The target was a bacterial DUF433 domain-containing protein.

Target sequence: MERTKVKQRHPLIVKRRDICGGRPTIAGTRIKVSQIVLEYEHLGWTPDEIVRAHPHLTLSQIHAALAYYYDHPEEINEEMRESEELVESLKGEYAKRPTAEAV

Starting nanobody, numbered sequentially along the chain like the target: QVQLVESGGGLVQAGGSLRLSCAASGSISRFALLGWYRQAPGKQRELVAAIILGVLISYADSVKGRFTLSRDNAKNTVYLQMNSLKPEDTAVYYCNVYGPYEYWGQGTQVTVSS

Backbone model:
């Protein structure tokens, strides 16, 4: 019988049904755990570089996202492969970026 | 500081092929996005193909099935293989990397004659 009902292992990580399709996010934000993991594990960014890219996050929140990942690697790895919303956000950002056309 | 140098552009007949290369002066594996944009005369710069977050490759609808993006991390080089070229592919093609910093190449001209 599994019943660790009074313990919260990852209190800074939440799954809300109407936010990012219920995927794990940092509480109080719309930042997915999978995004933090991609930046840290696959791109090799330091926690300080992640804060630079997400200045509203703390190092505590970043490490909490990584701790969740190490407890749930299959869940997060599959999400990273299927993260169409992240792709569209980056594509939209690049579509709006200024260029040096006024040369 | 990373410098990007494109090569492989030129003049080609419709139906032909070109392979663009983008040589980086440093590691490309750490950027959130790396790939190619293009800008035709009188049009806005548009994304052609990108590797996003190291795992996903995205193509503009107009080039799917004809263009192939690849990379060689050991050579710090990104490639765009362009097949079945059309006159509407005529543009300056720019190599780009983004996140946490952004760098652009100077661009390489591709001209497709009918």

All structures and effects described here came from computational prediction, without measurement, and real binding may differ.

The first candidate, R30Y+L56M, was predicted to bind the target about as well as the starting design. In the binder's CDR1 loop, R30 had formed a salt bridge with target E49 and a backbone hydrogen bond with target W45. Tyrosine kept the backbone bond, laid its ring against W45 and E49, and replaced the salt bridge with a hydrogen bond to E49. In CDR2, M56 retained the leucine's contact with target V87 and also reached K91. The binder shifted on the target, and its P100 gained a contact and a backbone hydrogen bond with target R52. A neutral hydrogen-bond donor could apparently stand in for arginine, at least alongside the second swap. The starting design remained the best design so far.

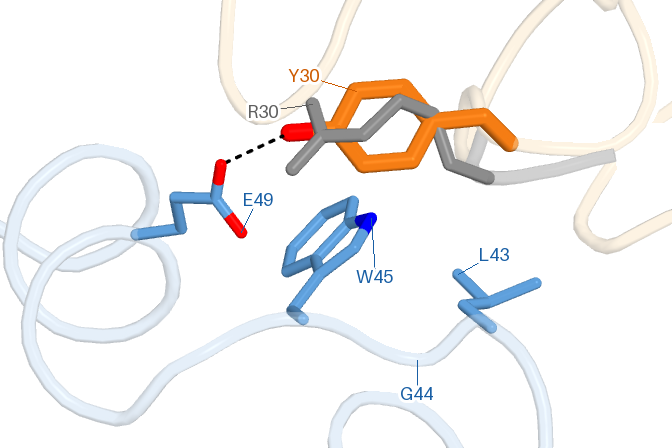
R30Y near target L43, G44, W45 and E49, with the old side chain in gray, the new one in orange and the target's residues in blue. Here and below, any dashes link polar atoms that lie close in one sampled model; a bond that most other predictions lack is treated as absent in the text.

Engineered into the starting design, L53T+P100D loosened predicted binding and was set aside. Binder L53, in CDR2, had rested against target L38 and L90, while P100, in CDR3, had lain against target W45. The candidate could not be placed reliably, so its new contacts were unknown. Both swaps put a more polar group against a hydrophobic surface, where shedding water is costly unless a hydrogen-bond partner is waiting. Either or both could have been responsible.

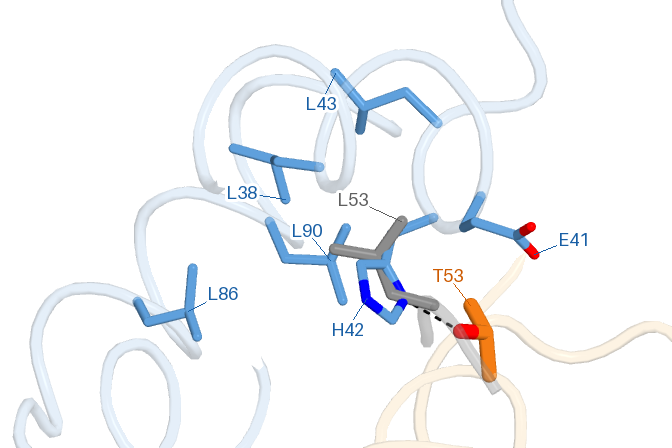
L53T with the surrounding target residues, including L38, L43 and L90.

With L33M+Y98F in place, the binder was expected to hold the target much as before, and the swaps were not kept. In CDR1, M33 touched target Y94 just as the leucine had. In CDR3, F98 also stayed against Y94 but lost the contact that tyrosine had made with target R97. Elsewhere, binder L53 gained a contact with target V87. Both swaps preserved a bulky, largely nonpolar side chain, which suggested that covering the target's Y94 ring mattered more than the hydroxyl at binder position 98.

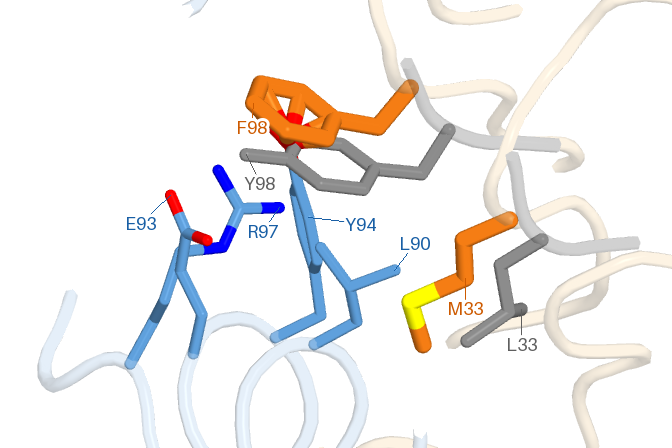
Y98F and L33M beside target L90, E93, Y94 and R97.

For P100A, the computed comparison with the starting design was negative for binding, and proline stayed. The binder's proline had sat against target W45, whereas the alanine candidate had no dependable placement. Proline offers a small nonpolar ring that fits well against an aromatic face, and it also restricts the backbone. Alanine probably gave up some of both benefits. Since even this nonpolar substitute fared poorly, the aspartate tried earlier may have lacked the same qualities.

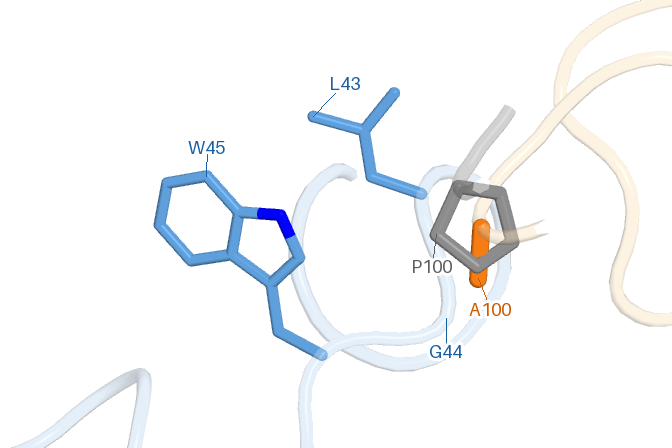
P100A beside target L43, G44 and W45.

R30G was evaluated next, and the predicted effect on binding was unfavorable. Glycine removed the binder side chain that had paired with target E49, and no convincing complex emerged. It could in principle still have made the backbone hydrogen bond with target W45, but it also allows a loop much more freedom. Loss of the salt bridge, a looser CDR1, or both could have explained the result. The swap was dropped.

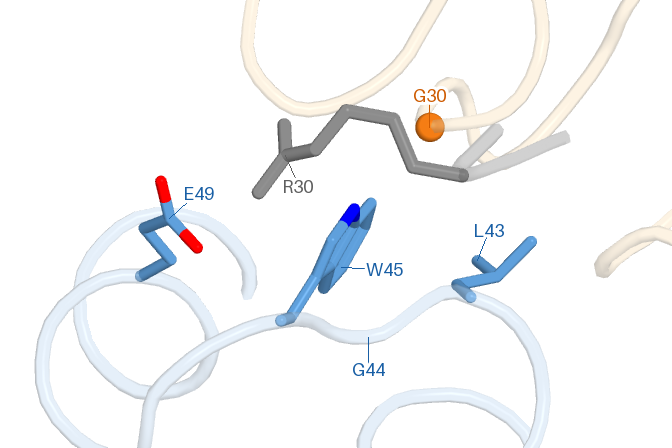
R30G near target L43, G44, W45 and E49.

With S29R, recognition of the target was predicted to continue essentially unaltered. The binder's serine, in CDR1, had only grazed target L43, and the much longer arginine did no more. A charge at the rim of an interface can remain in water and contribute little unless it finds a partner, which seemed to be the case here. The swap was not carried forward.

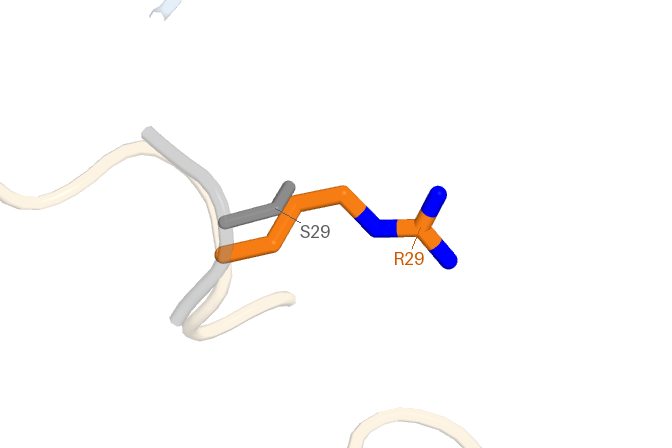
S29R, with no target residue close enough to be drawn.

Set against the starting design, Y101R was a roughly equivalent binder in the prediction and was not adopted. The binder's CDR3 tyrosine had lain against target R52, whereas the arginine made no lasting contact with the target, as might be expected of like charges. Meanwhile, binder L33 gained a contact with target A95, binder L53 with target L43, and binder P100 with target R52. These gains may have offset the loss of the ring.

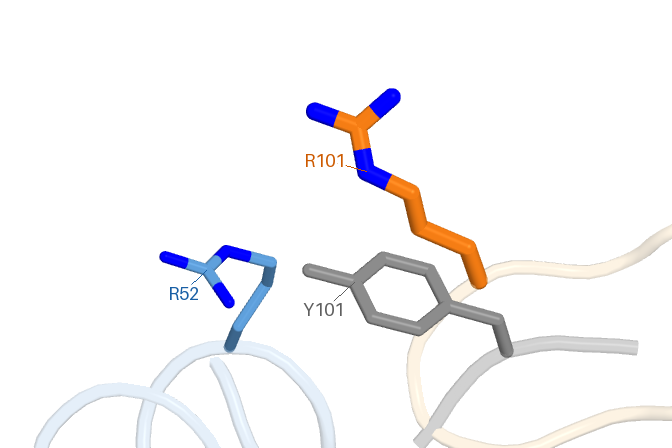
Y101R beside target R52.

Introducing Y98P loosened modelled binding, and the tyrosine was retained. Binder Y98 had touched target Y94 and R97, but the proline candidate found no trustworthy position on the target. Phenylalanine had been tolerated here as part of a pair, so the likely problems were the missing aromatic ring and proline's effect on the backbone. Proline lacks an amide hydrogen and permits few conformations, so it could suit position 100 and still disturb the same loop at position 98.

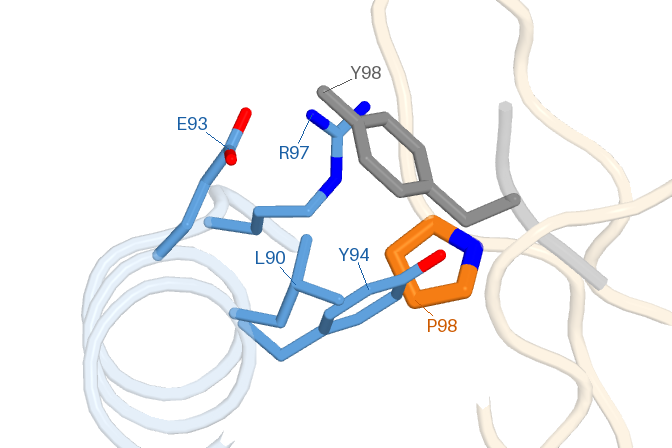
Y98P, laid onto the earlier design's pose, beside target L90, E93, Y94 and R97.

Once R30N was made, the binder was predicted to hold the target more loosely. The arginine's links to target E49 and W45 could no longer be traced, because the candidate's placement was uncertain. Asparagine can donate hydrogen bonds, but it is uncharged and much shorter than arginine or tyrosine. Polarity alone therefore seemed insufficient at this binder position, where the donor probably needed the length to reach E49. The swap was discarded.

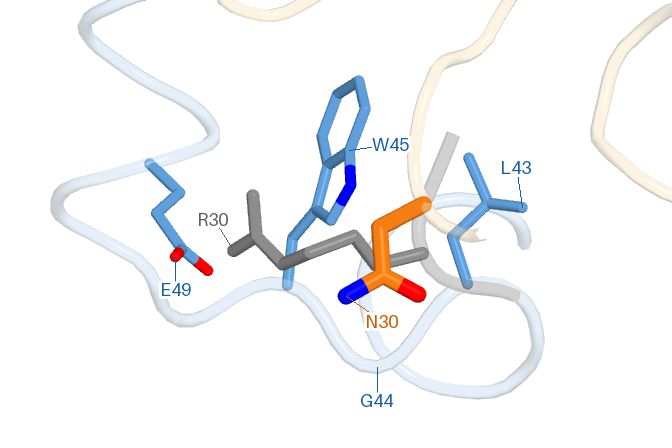
R30N near target L43, G44, W45 and E49.

The computed outcome for R30E, again relative to the starting design, was negative for binding. No reliable arrangement of the two proteins was found. Glutamate is longer than asparagine, but in the original arrangement it would have put a negative charge near target E49, turning the salt bridge into a likely repulsion. Arginine remained at binder position 30.

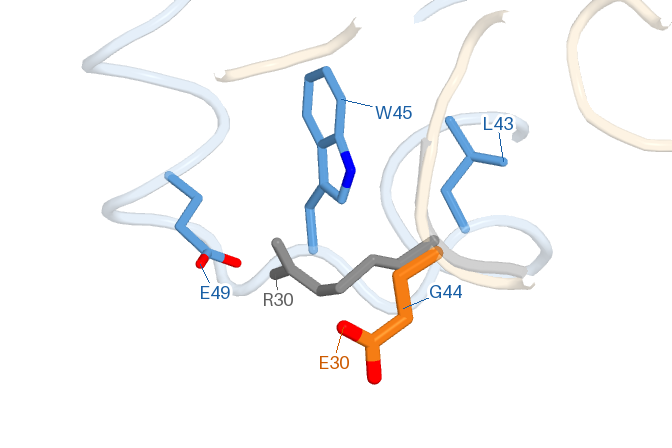
R30E, laid onto the earlier design's pose, near target L43, G44, W45 and E49.

F31T was assessed for its effect on binding, and the prediction was unfavorable. Binder F31 had made no consistent contact with the target, yet the threonine candidate could not be positioned with confidence. The contacts did not explain this result. The phenylalanine may have supported the shape of CDR1, whose neighboring R30 and A32 both engaged target W45. The starting design was still the best design so far.

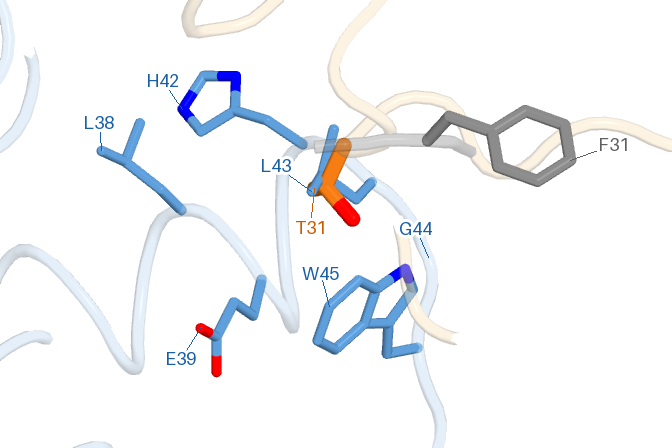
F31T, laid onto the earlier design's pose, near target residues including L38, H42, L43 and W45.

With L53M+V55L, predicted recognition of the target improved greatly. In CDR2, M53 kept the leucine's contacts with target L38 and L90 and extended to L43 and Y94. Binder V55 had made no regular contact, but the longer leucine reached target L38. In the binder's framework, L47 gained a contact with target A95, and W104 with target A100. Flexible methionine and an extra carbon at position 55 plausibly covered the target's hydrophobic patch more completely, although neither swap was tested alone. This candidate became the best design so far, and both swaps were carried forward.

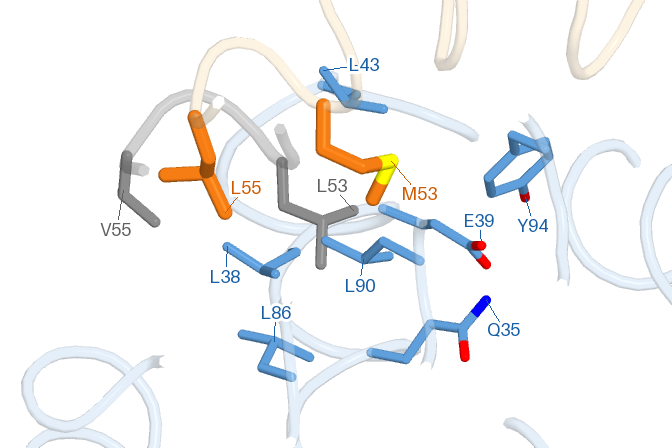
L53M+V55L among target residues including L38, L43, L90 and Y94.

Set against this new design, R30F+E102D was a weaker predicted binder and was not kept. In CDR3, the shorter D102 preserved the glutamate's salt bridge with target R97. Binder F30, however, left target W45 and E49 and settled against N77, M80 and R81, while binder L55 lost its contact with target L38. Phenylalanine has neither arginine's charge nor tyrosine's hydroxyl with which to engage E49. That made it the more obvious suspect, though the paired swaps prevented a firm assignment.

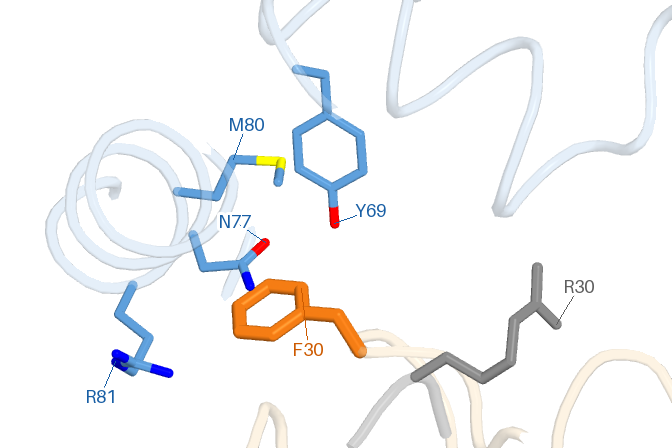
R30F, with the old binder laid onto the new pose, near target Y69, N77, M80 and R81.

Engineered into the best design so far, L56V tightened predicted binding. The binder's leucine had touched target V87, and the valine touched both V87 and K91, although binder W104 lost its contact with target A100. Methionine had also reached K91 in the first candidate without a net gain, so that contact was probably not the whole explanation. The compact valine may have fitted more closely beside the remodelled CDR2 residues or steadied the local backbone. The swap was carried forward.

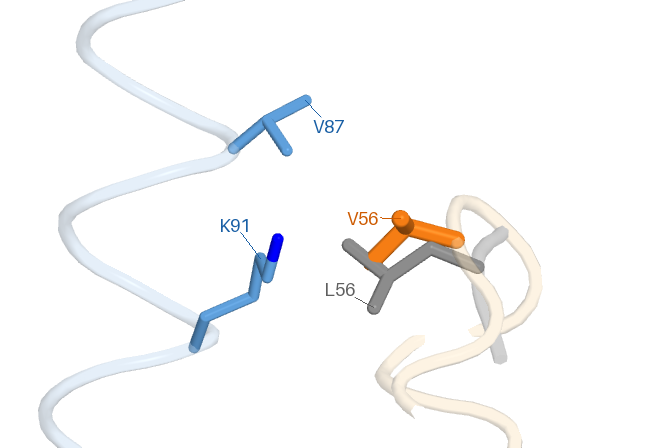
L56V beside target V87 and K91.

Once L33I was added to that design, the binder was predicted to hold the target far more loosely. Isoleucine still touched target Y94, as leucine had, but contacts disappeared elsewhere. Binder I52 parted from target Y94, binder L47 parted from target A95, and framework Q39 lost a hydrogen bond with target E101. Isoleucine branches next to the backbone, unlike leucine and the previously tolerated methionine, and that shape may have disturbed how the surrounding residues met the target. Leucine was retained.

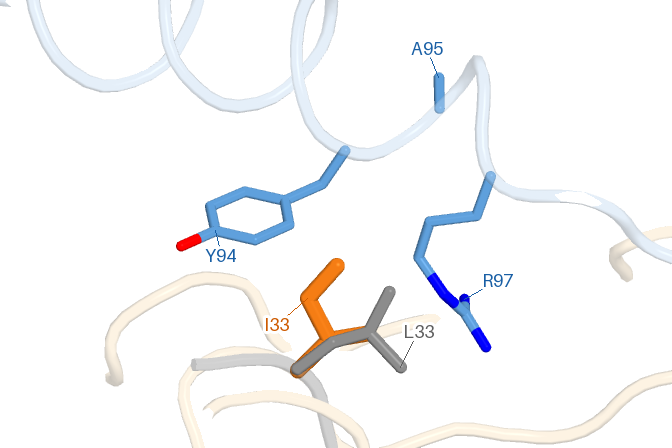
L33I beside target Y94, A95 and R97.

For Y101H, the computed comparison with the best design so far was negative for binding, so tyrosine stayed. Binder Y101 by then lay against both target E49 and R52, while the smaller histidine reached only R52. Binder P100 also lost a backbone hydrogen bond with target R52, and binder Q39 lost its bond with target E101. Arginine had been tolerated here in the starting design, but with new contacts elsewhere. Histidine brought no such compensation, which may have accounted for the difference.

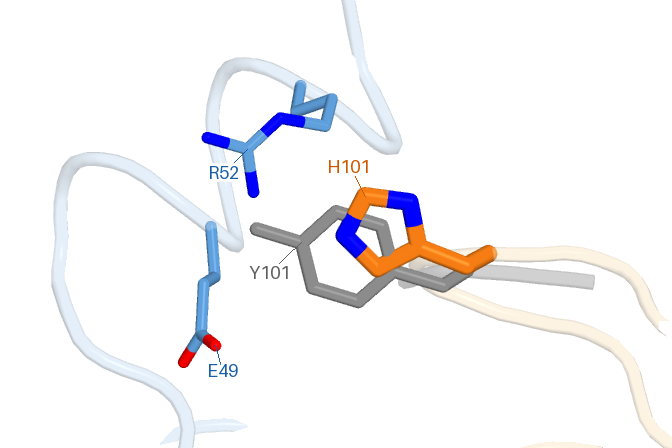
Y101H beside target E49 and R52.

L34V was evaluated in the same design, and the predicted effect on binding was favorable. Neither leucine nor valine at this CDR1 position made a persistent contact with the target, and the hydrogen bond between binder Q39 and target E101 was lost. The contacts thus offered no explanation, though a smaller side chain might have adjusted the support beneath the binding loops. The gain also suggested that losing the Q39 bond had not, by itself, caused the preceding setbacks. The swap was kept.

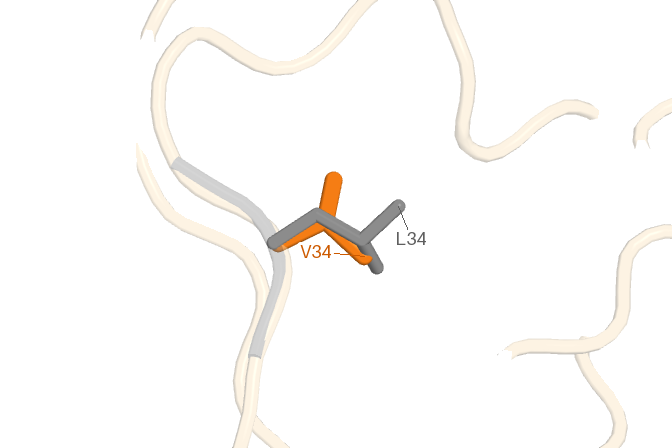
L34V, with no target residue close enough to be drawn.

The best design overall carried L34V+L53M+V55L+L56V. It was predicted to bind far better than the starting nanobody, with a confidently modelled interface.

Final sequence: QVQLVESGGGLVQAGGSLRLSCAASGSISRFALVGWYRQAPGKQRELVAAIIMGLVISYADSVKGRFTLSRDNAKNTVYLQMNSLKPEDTAVYYCNVYGPYEYWGQGTQVTVSS

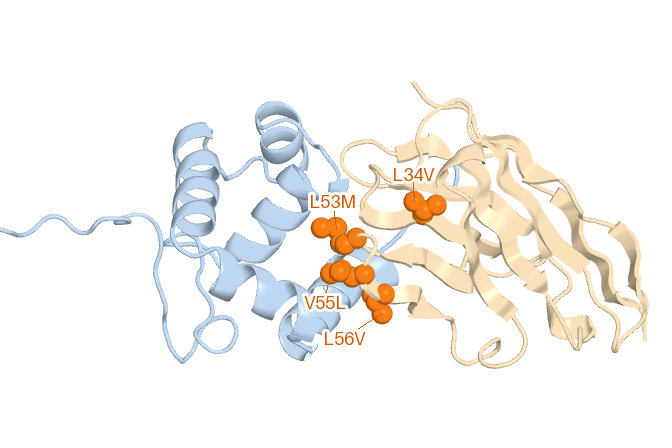
The whole final complex, with the target in pale blue, the binder in pale orange and the side chains that differ from the start as orange spheres.

Taken together, the predictions favored close nonpolar coverage of the target's helical surface by CDR2. Binder M53 and L55, favored as a pair, covered target L38, with M53 also meeting L43 and L90. A compact V56 suited target V87 and K91, and I52 lay against L90, K91, Y94 and A95. Target Y94 was further enclosed by binder A32, leucine at 33 and an aromatic ring at 98. Around target W45, E49 and R52, the predictions favored a long hydrogen-bond donor such as arginine at binder position 30, proline at 100 and tyrosine at 101. Target R97 was met by an acidic side chain at binder position 102 and a hydrogen bond from binder N96, while framework Y37, L47 and W104 extended the interface over target A95 and T99. Without steady contacts of their own, phenylalanine at 31 and valine at 34 were also preferred. The predictions argued against short or acidic residues at 30, isoleucine at 33, proline at 98, alanine at 100 and histidine at 101. Less certainly, since they were tried only in pairs, they also disfavored phenylalanine at 30 and polar replacements at 53 and 100.